Researcher: The target is a DUF6471 domain-containing protein from Erythrobacteraceae.

Target sequence: MANDEKVWEALAKNTLRAAMMQRGVSYAVLAERLEEIGVRDNEVNLRNKVARGRFTAVFLMQCLKALDAEWIHIPGSLDEATGKQGAQHLAKKSRTPD

Starting antibody Fv: VH: EVKLEESGGGLVQPGGSMKLSCVASGFSVFFGINNWVRQSPEKGLDWVAEIAQQGDNLVTHYAESVKGRFTISRDDSKNSVYLQMNNLRPEDTGIYYCTPMYKFIIYWGQGTLVTVSA VL: DVVMTQTPLSLPVSLGDQASISCRSSQSLLREDGPERLHWFLQKPGQSPKLLIYKVSNRASGVPERFSGSGSGTDFTLKISRVEAEDLGVYFCSQTLGYELTFGGGTKLEIK

The two are predicted to dock like this:
């Protein structure tokens, strides 16, 4: 139960982190872009919220909109999601969007 | 076209209360950083308060001169922003504008006059 | 607390003249992803303020090309290349670096 939650939290964290990295967007810049679409936040709060991997779907959508992301990549394995090769169990293979 | 209509201003005695309303059309207050700004000859343009989205919650901020006396709120179903003003003082006199911001475009209503005088 | 200082307070001009208005902030208005959070508004007589220029140099919808903004850091300028009668009013600069908006004291453009 607890291990399953940490694995899913890591997947959520790394999915959003990857979208930011792919676009060269720091937490400071993300906060500015969120402000442009009417959402207040700050670098420290964003970093902490993303790091926990327990953010809401609403928050995720706000961040993706601020990134101008039409698509996101969901890592295909827990090793990819966590940056380790040891999470080969339980990982649901992600579907790559077109 | 974005349109904003402020209402609820008038004459009130010091220590009194008043509630201002701003009804928006052509724009959803849900997506704005919604502000009240006031204008007086003595102080010019003077920011009062904001209400905005933060995650799935609302966050508010107030000018120091109105903290504890004023409360900003919004009603998404009526596409409206409100300013409850309590313990009013003569220095609160001015024209109050609803000024939502979206993508750095700052919109202004026509304003509503608040006069605090004995 | 970001203080905005405008000069001049009053600017008399003839129609067709170029006009230049200065705005200075007490601290840099740049965030990590520029441009600076500096905006200009025009309040015509008897009307509410209206956005003229946002983020230093971007004209709001419907604003004529004779209006231009420039500057960086703490020093900003609004220019009107050829003043027309409809440009009469008070010009304000404002900053949105954080959640608190602060405004310059205004510059009254007077035609004559």
């Amino acid at each position: 139960m607890a291990n399953d939650e940490k694995v899913w939290e890591a997947l959520a964290k790394n999915t959003l982190r990857a979208a930011m990295m792919q676009r060269g967007v720091s937490y400071a810049v993300l906060a500015e872009r969120l402000e442009e679409i009417g959402v207040r936040d700050n670098e420290v709060n964003l970093r902490n919220k993303v790091a926990r991997g327990r953010f809401t779907a609403v928050f995720l959508m706000q961040c993706l909109k601020a990134l101008d992301a039409e698509w996101i990549h969901i890592p295909g394995s827990l090793d990819e999601a966590t940056g380790k090769q040891g999470a080969q169990h339980l990982a649901k293979k992600s579907r790559t969007p077109d | 076209e974005v349109k904003l209509e402020e209402s609820g201003g008038g004459l009130v005695q010091p220590g009194g209360s008043m509630k201002l309303s701003c009804v928006a059309s052509g724009f959803s207050v849900f997506f704005g950083i919604n502000n009240w700004v006031r204008q007086s000859p003595e102080k010019g343009l003077d920011w009062v308060a904001e209400i905005a989205q933060q995650g799935d919650n609302l966050v508010t901020h107030y000018a120091e001169s109105v903290k504890g006396r004023f409360t900003i709120s919004r009603d998404d179903s009526k596409n409206s922003v409100y300013l409850q003003m309590n313990n009013l003082r003569p220095e609160d006199t001015g024209i109050y504008y609803c000024t939502p911001m979206y993508k750095f475009i700052i919109y202004w209503g026509q304003g509503t006059l608040v006069t605090v005088s004995a | 607390d970001v203080v905005m200082t405008q000069t001049p307070l009053s600017l008399p001009v003839s129609l067709g003249d170029q006009a230049s208005i200065s705005c200075r902030s007490s601290q840099s208005l740049l965030r990590e992803d520029g441009p600076e959070r500096l905006h200009w508004f025009l309040q015509k007589p008897g009307q509410s303020p209206k956005l003229l220029i946002y983020k230093v140099s971007n004209r709001a919808s419907g604003v004529p090309e004779r209006f231009s903004g420039s500057g960086s850091g703490t020093d900003f300028t609004l220019k009107i290349s050829r003043v027309e009668a409809e440009d009469l009013g008070v010009y304000f600069c404002s900053q949105t670096l954080g959640y608190e908006l602060t405004f310059g004291g205004g510059t009254k453009l007077e035609i004559k």

Modeller: All structures and effects on binding here are a prediction model's estimates, not measurements.

Researcher: Numbering each chain sequentially, heavy Phe104 in CDR-H3 packs on target Glu36. Claim: the heavy p.Phe104Gly mutant binds better than the starting design. Agree or disagree?

Modeller: Agree, it is predicted to bind better, and it becomes the current lead. Glycine only grazes Glu36. Heavy Gln54 gains a hydrogen bond to the target's Arg40 backbone, while heavy Tyr102 leaves target Ile37, light Glu32 leaves target Ala28, and light Arg31 loses its salt bridge to target Glu35. Removing the ring may let the antibody settle differently, but the contacts alone don't explain the gain.

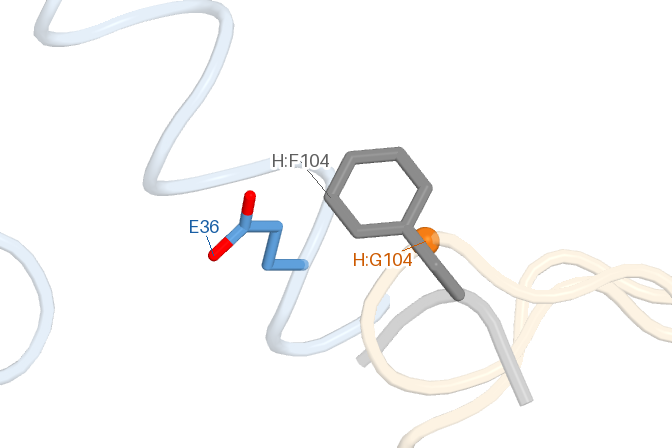
Heavy p.Phe104Gly beside target Glu36, with the old side chain gray, the new one orange and target residues blue. Only one of the repeated predictions is pictured each time, with dashes for its possible hydrogen bonds; the text counts only contacts that most of the models share.

Researcher: Heavy Gly32 in CDR-H1 brushes target Gly38, and light Arg31 in CDR-L1 packs and forms a salt bridge with target Glu32. Would heavy p.Gly32Asp with light p.Arg31Thr lose grip?

Modeller: Yes, its predicted grip loosens sharply, and no reliable pose emerges. Threonine cannot keep the salt bridge, and aspartate adds negative charge near an acidic stretch of the target. Either could be responsible.

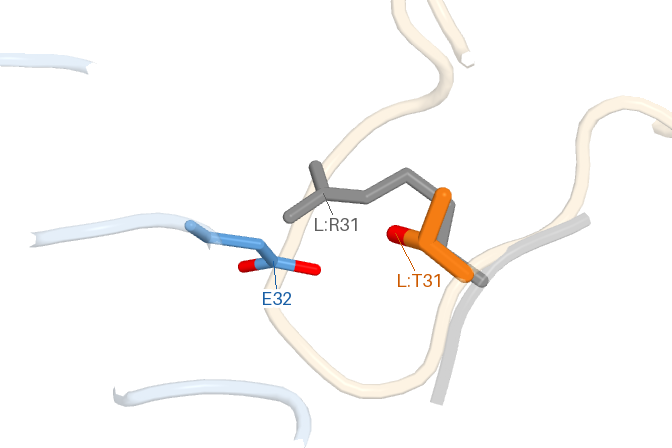
Light p.Arg31Thr near target Glu32, laid onto the earlier design's pose.

Researcher: Heavy Ile33 in CDR-H1 rests against target Glu35, Gly38 and Arg40. How would p.Ile33Asp change engagement?

Modeller: It greatly weakens predicted engagement, leaving the placement uncertain. Aspartate might seem a partner for Arg40, but it probably gives up nonpolar packing and brings a like charge close to Glu35.

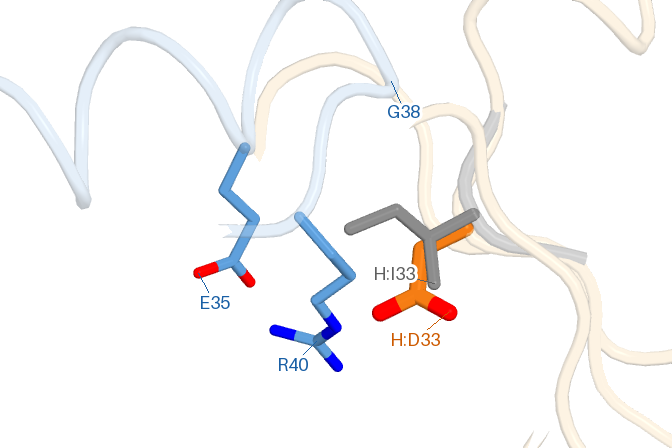
Heavy p.Ile33Asp with target Glu35, Gly38 and Arg40, laid onto the earlier design's pose.

Researcher: Heavy Phe31 makes a backbone-to-backbone hydrogen bond with target Gly38, which heavy Gly32 just reaches. Is binding enhanced by heavy p.Phe31Tyr with p.Gly32Asp?

Modeller: No, predicted binding is diminished. Tyr31 only skims target Ile37 and Gly38, without the hydrogen bond, and Asp32 hardly meets Gly38. Heavy Gln53 also stops packing on target Val39. New salt bridges, light Arg31 to target Glu36 and light Asp33 to target Arg33, evidently don't compensate. Both mutants carrying Asp32 fare poorly, though neither isolates it.

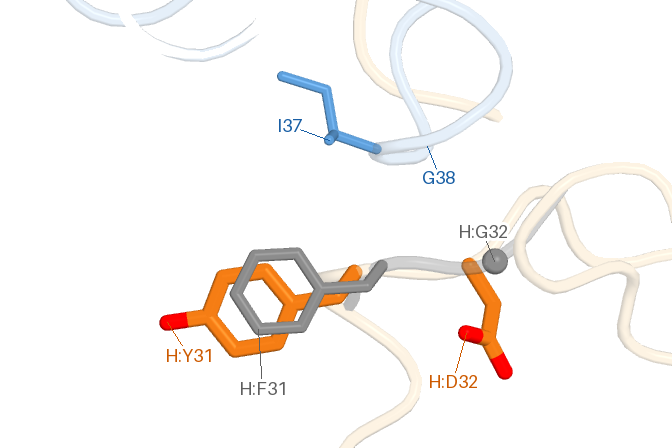
Heavy p.Phe31Tyr and p.Gly32Asp beside target Ile37 and Gly38.

Researcher: Light Tyr99 in CDR-L3 has a glancing contact with target Arg40. I'm deciding whether to order p.Tyr99Ser. Better or worse than the current lead?

Modeller: Neither, the prediction is about the same, so tyrosine stays. Serine is just as marginal against Arg40, suggesting that the ring contributes little.

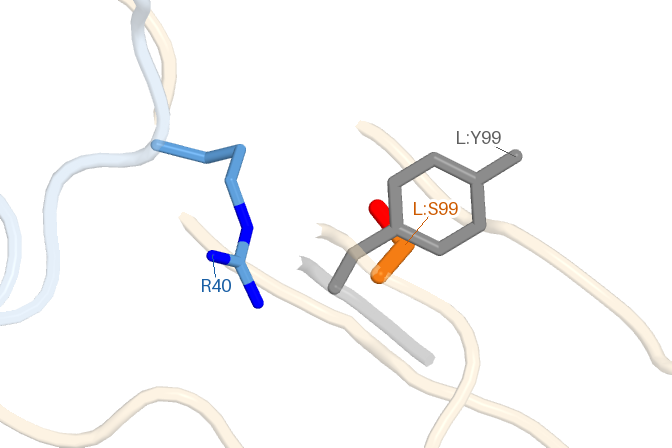
Light p.Tyr99Ser beside target Arg40.

Researcher: Heavy Gly55 in CDR-H2 hydrogen-bonds through its backbone to target Gln62. Verdict on p.Gly55Tyr?

Modeller: Neutral in the prediction, and not adopted. Tyrosine keeps that bond, packs on target Asp41, Lys49 and Phe59, and hydrogen-bonds to Asp41. However, heavy Gln54 loses its bond to the Arg40 backbone, so gains and losses may cancel.

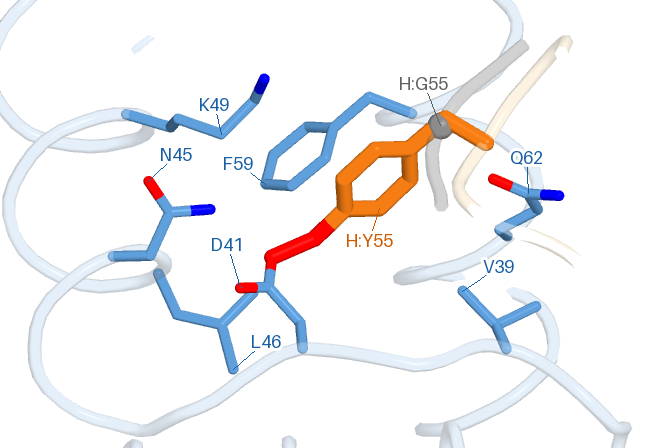
Heavy p.Gly55Tyr among target Val39, Asp41, Asn45, Leu46, Lys49, Phe59 and Gln62.

Researcher: Back to light Tyr99, at the fringe of target Arg40. Claim: p.Tyr99Val binds better than the current lead. Agree or disagree?

Modeller: Disagree; it is predicted to be about equal. Valine does pack on Arg40, but with tyrosine, serine and valine all comparable, this position seems to matter little.

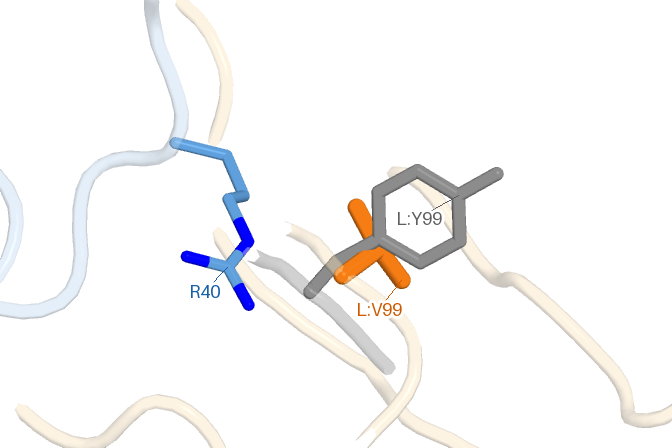
Light p.Tyr99Val beside target Arg40.

Researcher: Heavy Gln53 in CDR-H2 pairs its backbone with those of target Gly38 and Arg40, packs on Val39 and hydrogen-bonds to Gln62. Light Arg31 has its salt bridge to target Glu32. Would heavy p.Gln53His with light p.Arg31Asn lose grip?

Modeller: Yes, the expected grip is far looser, with no trustworthy binding arrangement. A rigid histidine ring may not fit where glutamine does, and asparagine lacks arginine's charge and reach. Both mutants replacing light Arg31 drop steeply, but each has a second substitution, so its role remains an inference.

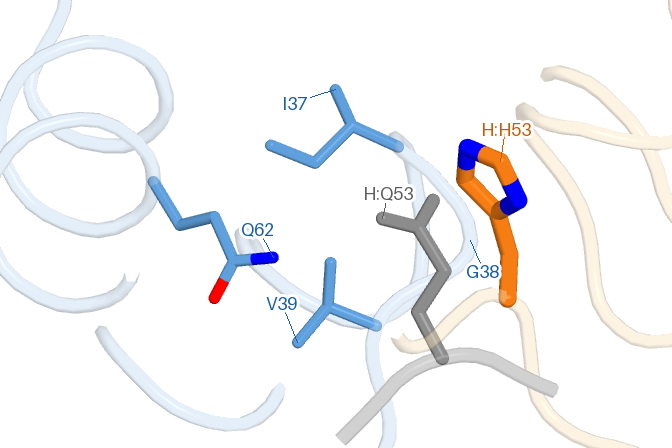
Heavy p.Gln53His with target Ile37, Gly38, Val39 and Gln62, laid onto the earlier design's pose.

Researcher: Heavy Ile33 again, packed on target Glu35, Gly38 and Arg40. How would p.Ile33Met change engagement?

Modeller: It weakens modelled engagement, though less than aspartate does. Methionine keeps those neighbours and adds target Val39, so the contacts don't account for the drop. Taken together, the two substitutions suggest that the site prefers isoleucine's branched shape as well as its nonpolar character.

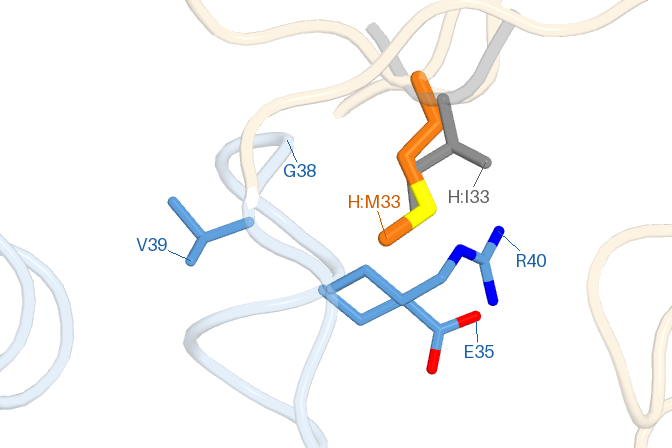
Heavy p.Ile33Met with target Glu35, Gly38, Val39 and Arg40.

Researcher: Heavy Glu50 in CDR-H2 packs on target Arg40 and forms a salt bridge with it. Is binding enhanced by p.Glu50Gln?

Modeller: No, computed binding is diminished. Glutamine scarcely reaches Arg40, and heavy Gln54 loses its bond to that residue's backbone, although the backbone of light Gly98 picks up a bond to Arg40. Glutamine is nearly the same shape as glutamate, so the missing charge is the likely cause.

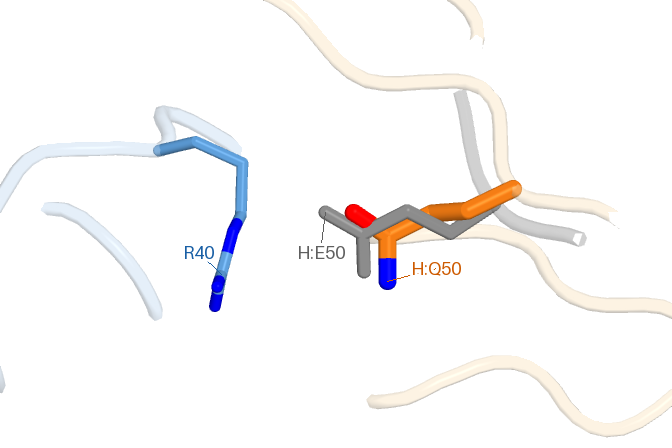
Heavy p.Glu50Gln beside target Arg40.

Researcher: Heavy Phe31 holds target Gly38 backbone to backbone. If I order p.Phe31Leu, should I expect better or worse binding than the current lead?

Modeller: Neither, expect about the same. Leucine preserves the hydrogen bond, which suggests that backbone placement counts for more here than an aromatic ring. Phenylalanine stays.

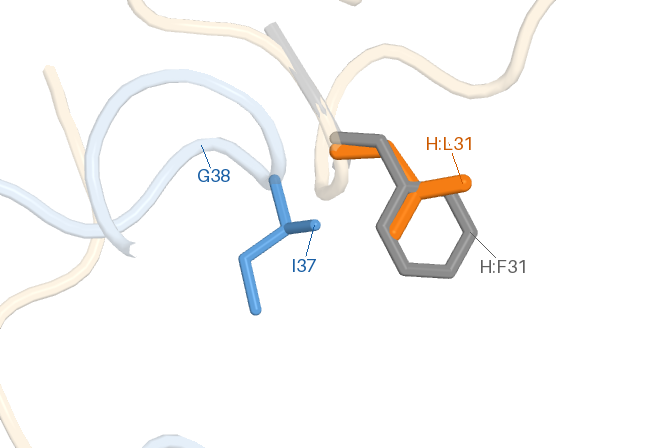
Heavy p.Phe31Leu beside target Ile37 and Gly38.

Researcher: Heavy Asp56 in CDR-H2 lies against target Val58. Verdict on p.Asp56Asn?

Modeller: Predicted to be neutral. Asparagine packs on Val58 as aspartate does, so the charge seems neither to help nor to hurt much.

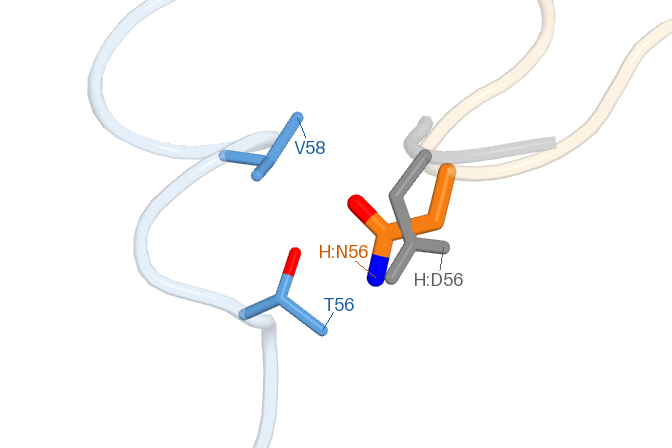
Heavy p.Asp56Asn beside target Thr56 and Val58.

Researcher: Heavy Gln54 in CDR-H2 hydrogen-bonds to the target's Arg40 backbone. Claim: p.Gln54Arg binds better than the current lead. Agree or disagree?

Modeller: Disagree; the model puts them about level. Arginine gives up that bond and only brushes target Val39, Arg40, Asp41 and Asn45, forming no salt bridge with Asp41. The contacts don't show why losing the bond costs so little.

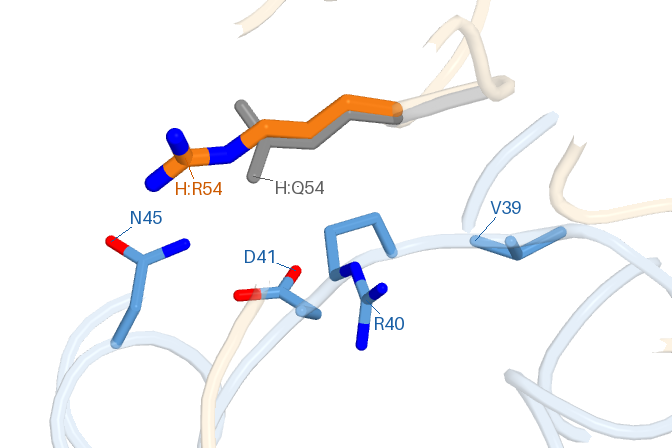
Heavy p.Gln54Arg with target Val39, Arg40, Asp41 and Asn45.

Researcher: Returning to heavy Asp56 and its contact with target Val58, would the p.Asp56Pro mutant lose grip?

Modeller: No, its predicted grip tightens, and it becomes the current lead. Proline packs on both Thr56 and Val58 of the target. Since removing the charge with asparagine changes little, the gain probably comes from a nonpolar ring that suits this patch, or from stiffening the loop.

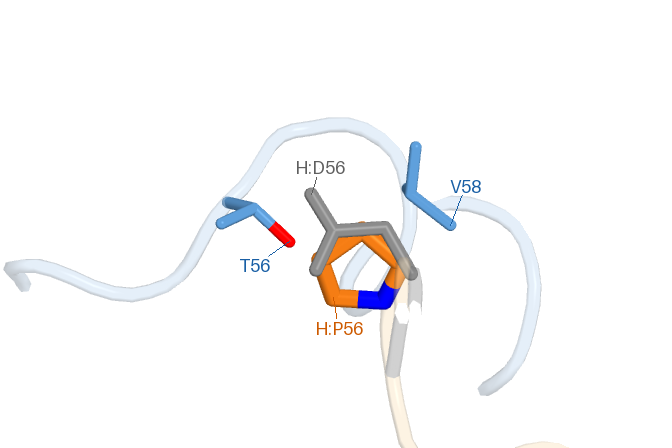
Heavy p.Asp56Pro beside target Thr56 and Val58.

Researcher: Heavy Gln54 still bonds to the Arg40 backbone, and light Gly34 in CDR-L1 just grazes target Glu32. How would heavy p.Gln54Asn with light p.Gly34Val change engagement?

Modeller: The pair strengthens predicted engagement, and both carry forward in the current lead. Asn54 keeps the backbone bond and adds hydrogen bonds to target Asp41 and Lys49. Val34 packs on target Ala28, Val29 and Glu32, while light Asp33 leaves Val29. Heavy Gln53 gains a bond to the target's Ile37 backbone and packing on Gly38, and heavy Val59 packs on Arg40. A shorter amide may fit the polar site better, and valine may cover a nonpolar patch of helix, but the credit can't be divided.

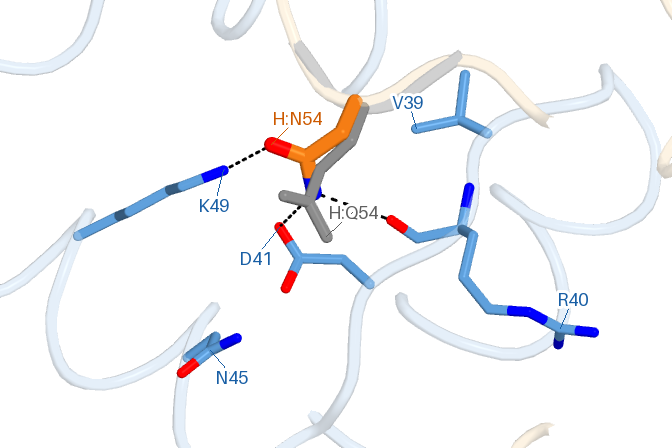
Heavy p.Gln54Asn with target Val39, Arg40, Asp41, Asn45 and Lys49.

Researcher: Light Ala60 in CDR-L2 makes no consistent contact with the target. Is binding enhanced by p.Ala60Val?

Modeller: No, it is essentially unaltered in the model. Valine makes no lasting contact either, presumably because the position is too distant.

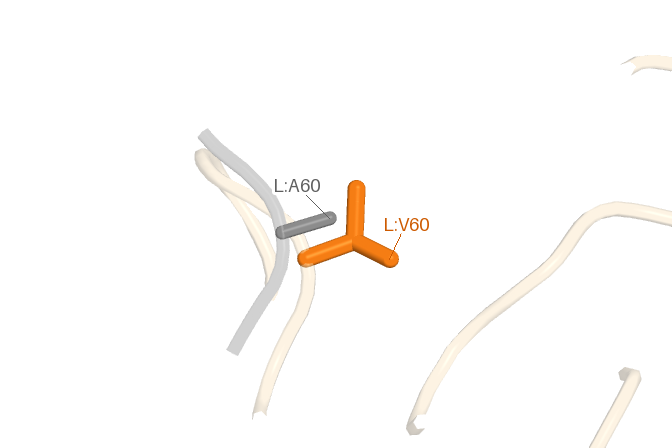
Light p.Ala60Val, with no target residue close enough to be drawn.

Researcher: Heavy Gly32 lightly touches target Gly38. I'm considering ordering p.Gly32Ala. Better or worse than the current lead?

Modeller: Neither, predicted binding is about the same, so glycine stays. Alanine likewise only skims Gly38, and heavy Ala52 takes over from heavy Val59 in packing on Arg40. There appears to be room for a methyl group, but no reward for it.

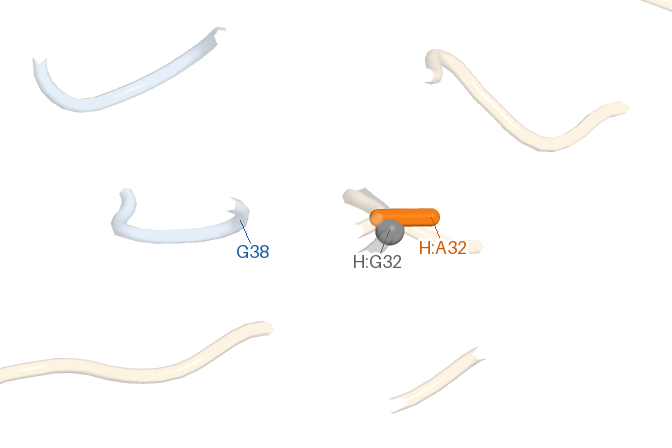
Heavy p.Gly32Ala beside target Gly38.

Researcher: Which design comes out best overall?

Modeller: The one carrying heavy p.Gln54Asn, p.Asp56Pro and p.Phe104Gly with light p.Gly34Val. It is predicted to bind far better than the starting design, with moderate confidence in the interface.

Its sequence: VH: EVKLEESGGGLVQPGGSMKLSCVASGFSVFFGINNWVRQSPEKGLDWVAEIAQNGPNLVTHYAESVKGRFTISRDDSKNSVYLQMNNLRPEDTGIYYCTPMYKGIIYWGQGTLVTVSA VL: DVVMTQTPLSLPVSLGDQASISCRSSQSLLREDVPERLHWFLQKPGQSPKLLIYKVSNRASGVPERFSGSGSGTDFTLKISRVEAEDLGVYFCSQTLGYELTFGGGTKLEIK

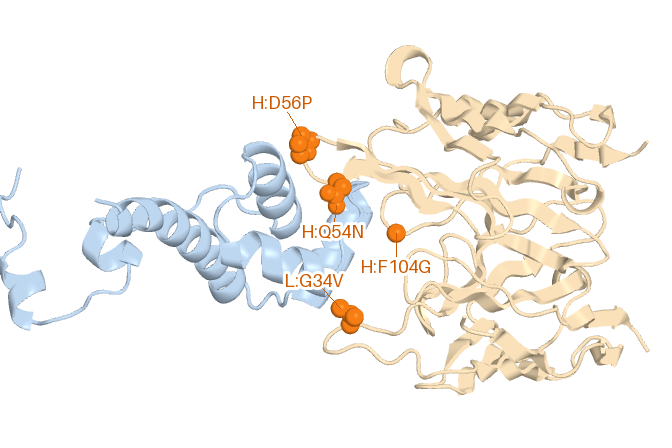
The whole final complex, with the target pale blue, the binder pale orange and side chains that differ from the start as orange spheres.

Researcher: What does this target want from a binder?

Modeller: The predictions favor a close hold on the target's Gly38 to Asp41 loop. Heavy Phe31 and Gln53 pair with its backbone, branched nonpolar heavy Ile33 packs against it, and negatively charged heavy Glu50 meets Arg40. An amide at heavy 54 can bond to Arg40, Asp41 and Lys49, while proline at heavy 56 suits Thr56 and Val58.

Along the target's acidic helix, the favored design puts positive charges, light Arg31, Arg37 and Lys55, against Glu32, with Arg37 also reaching Glu35. Nonpolar light Val34 covers Ala28 and Val29, heavy Lys103 pairs backbones with Glu36, and glycine is preferred to phenylalanine at heavy 104.

The predictions argue against aspartate or methionine at heavy 33 and against neutralizing heavy Glu50. Less certainly, since these come only in pairs, avoid tyrosine at heavy 31, aspartate at heavy 32, histidine at heavy 53 and losing light Arg31. Extra contacts alone, as at heavy 55 and light 99, bring no predicted gain.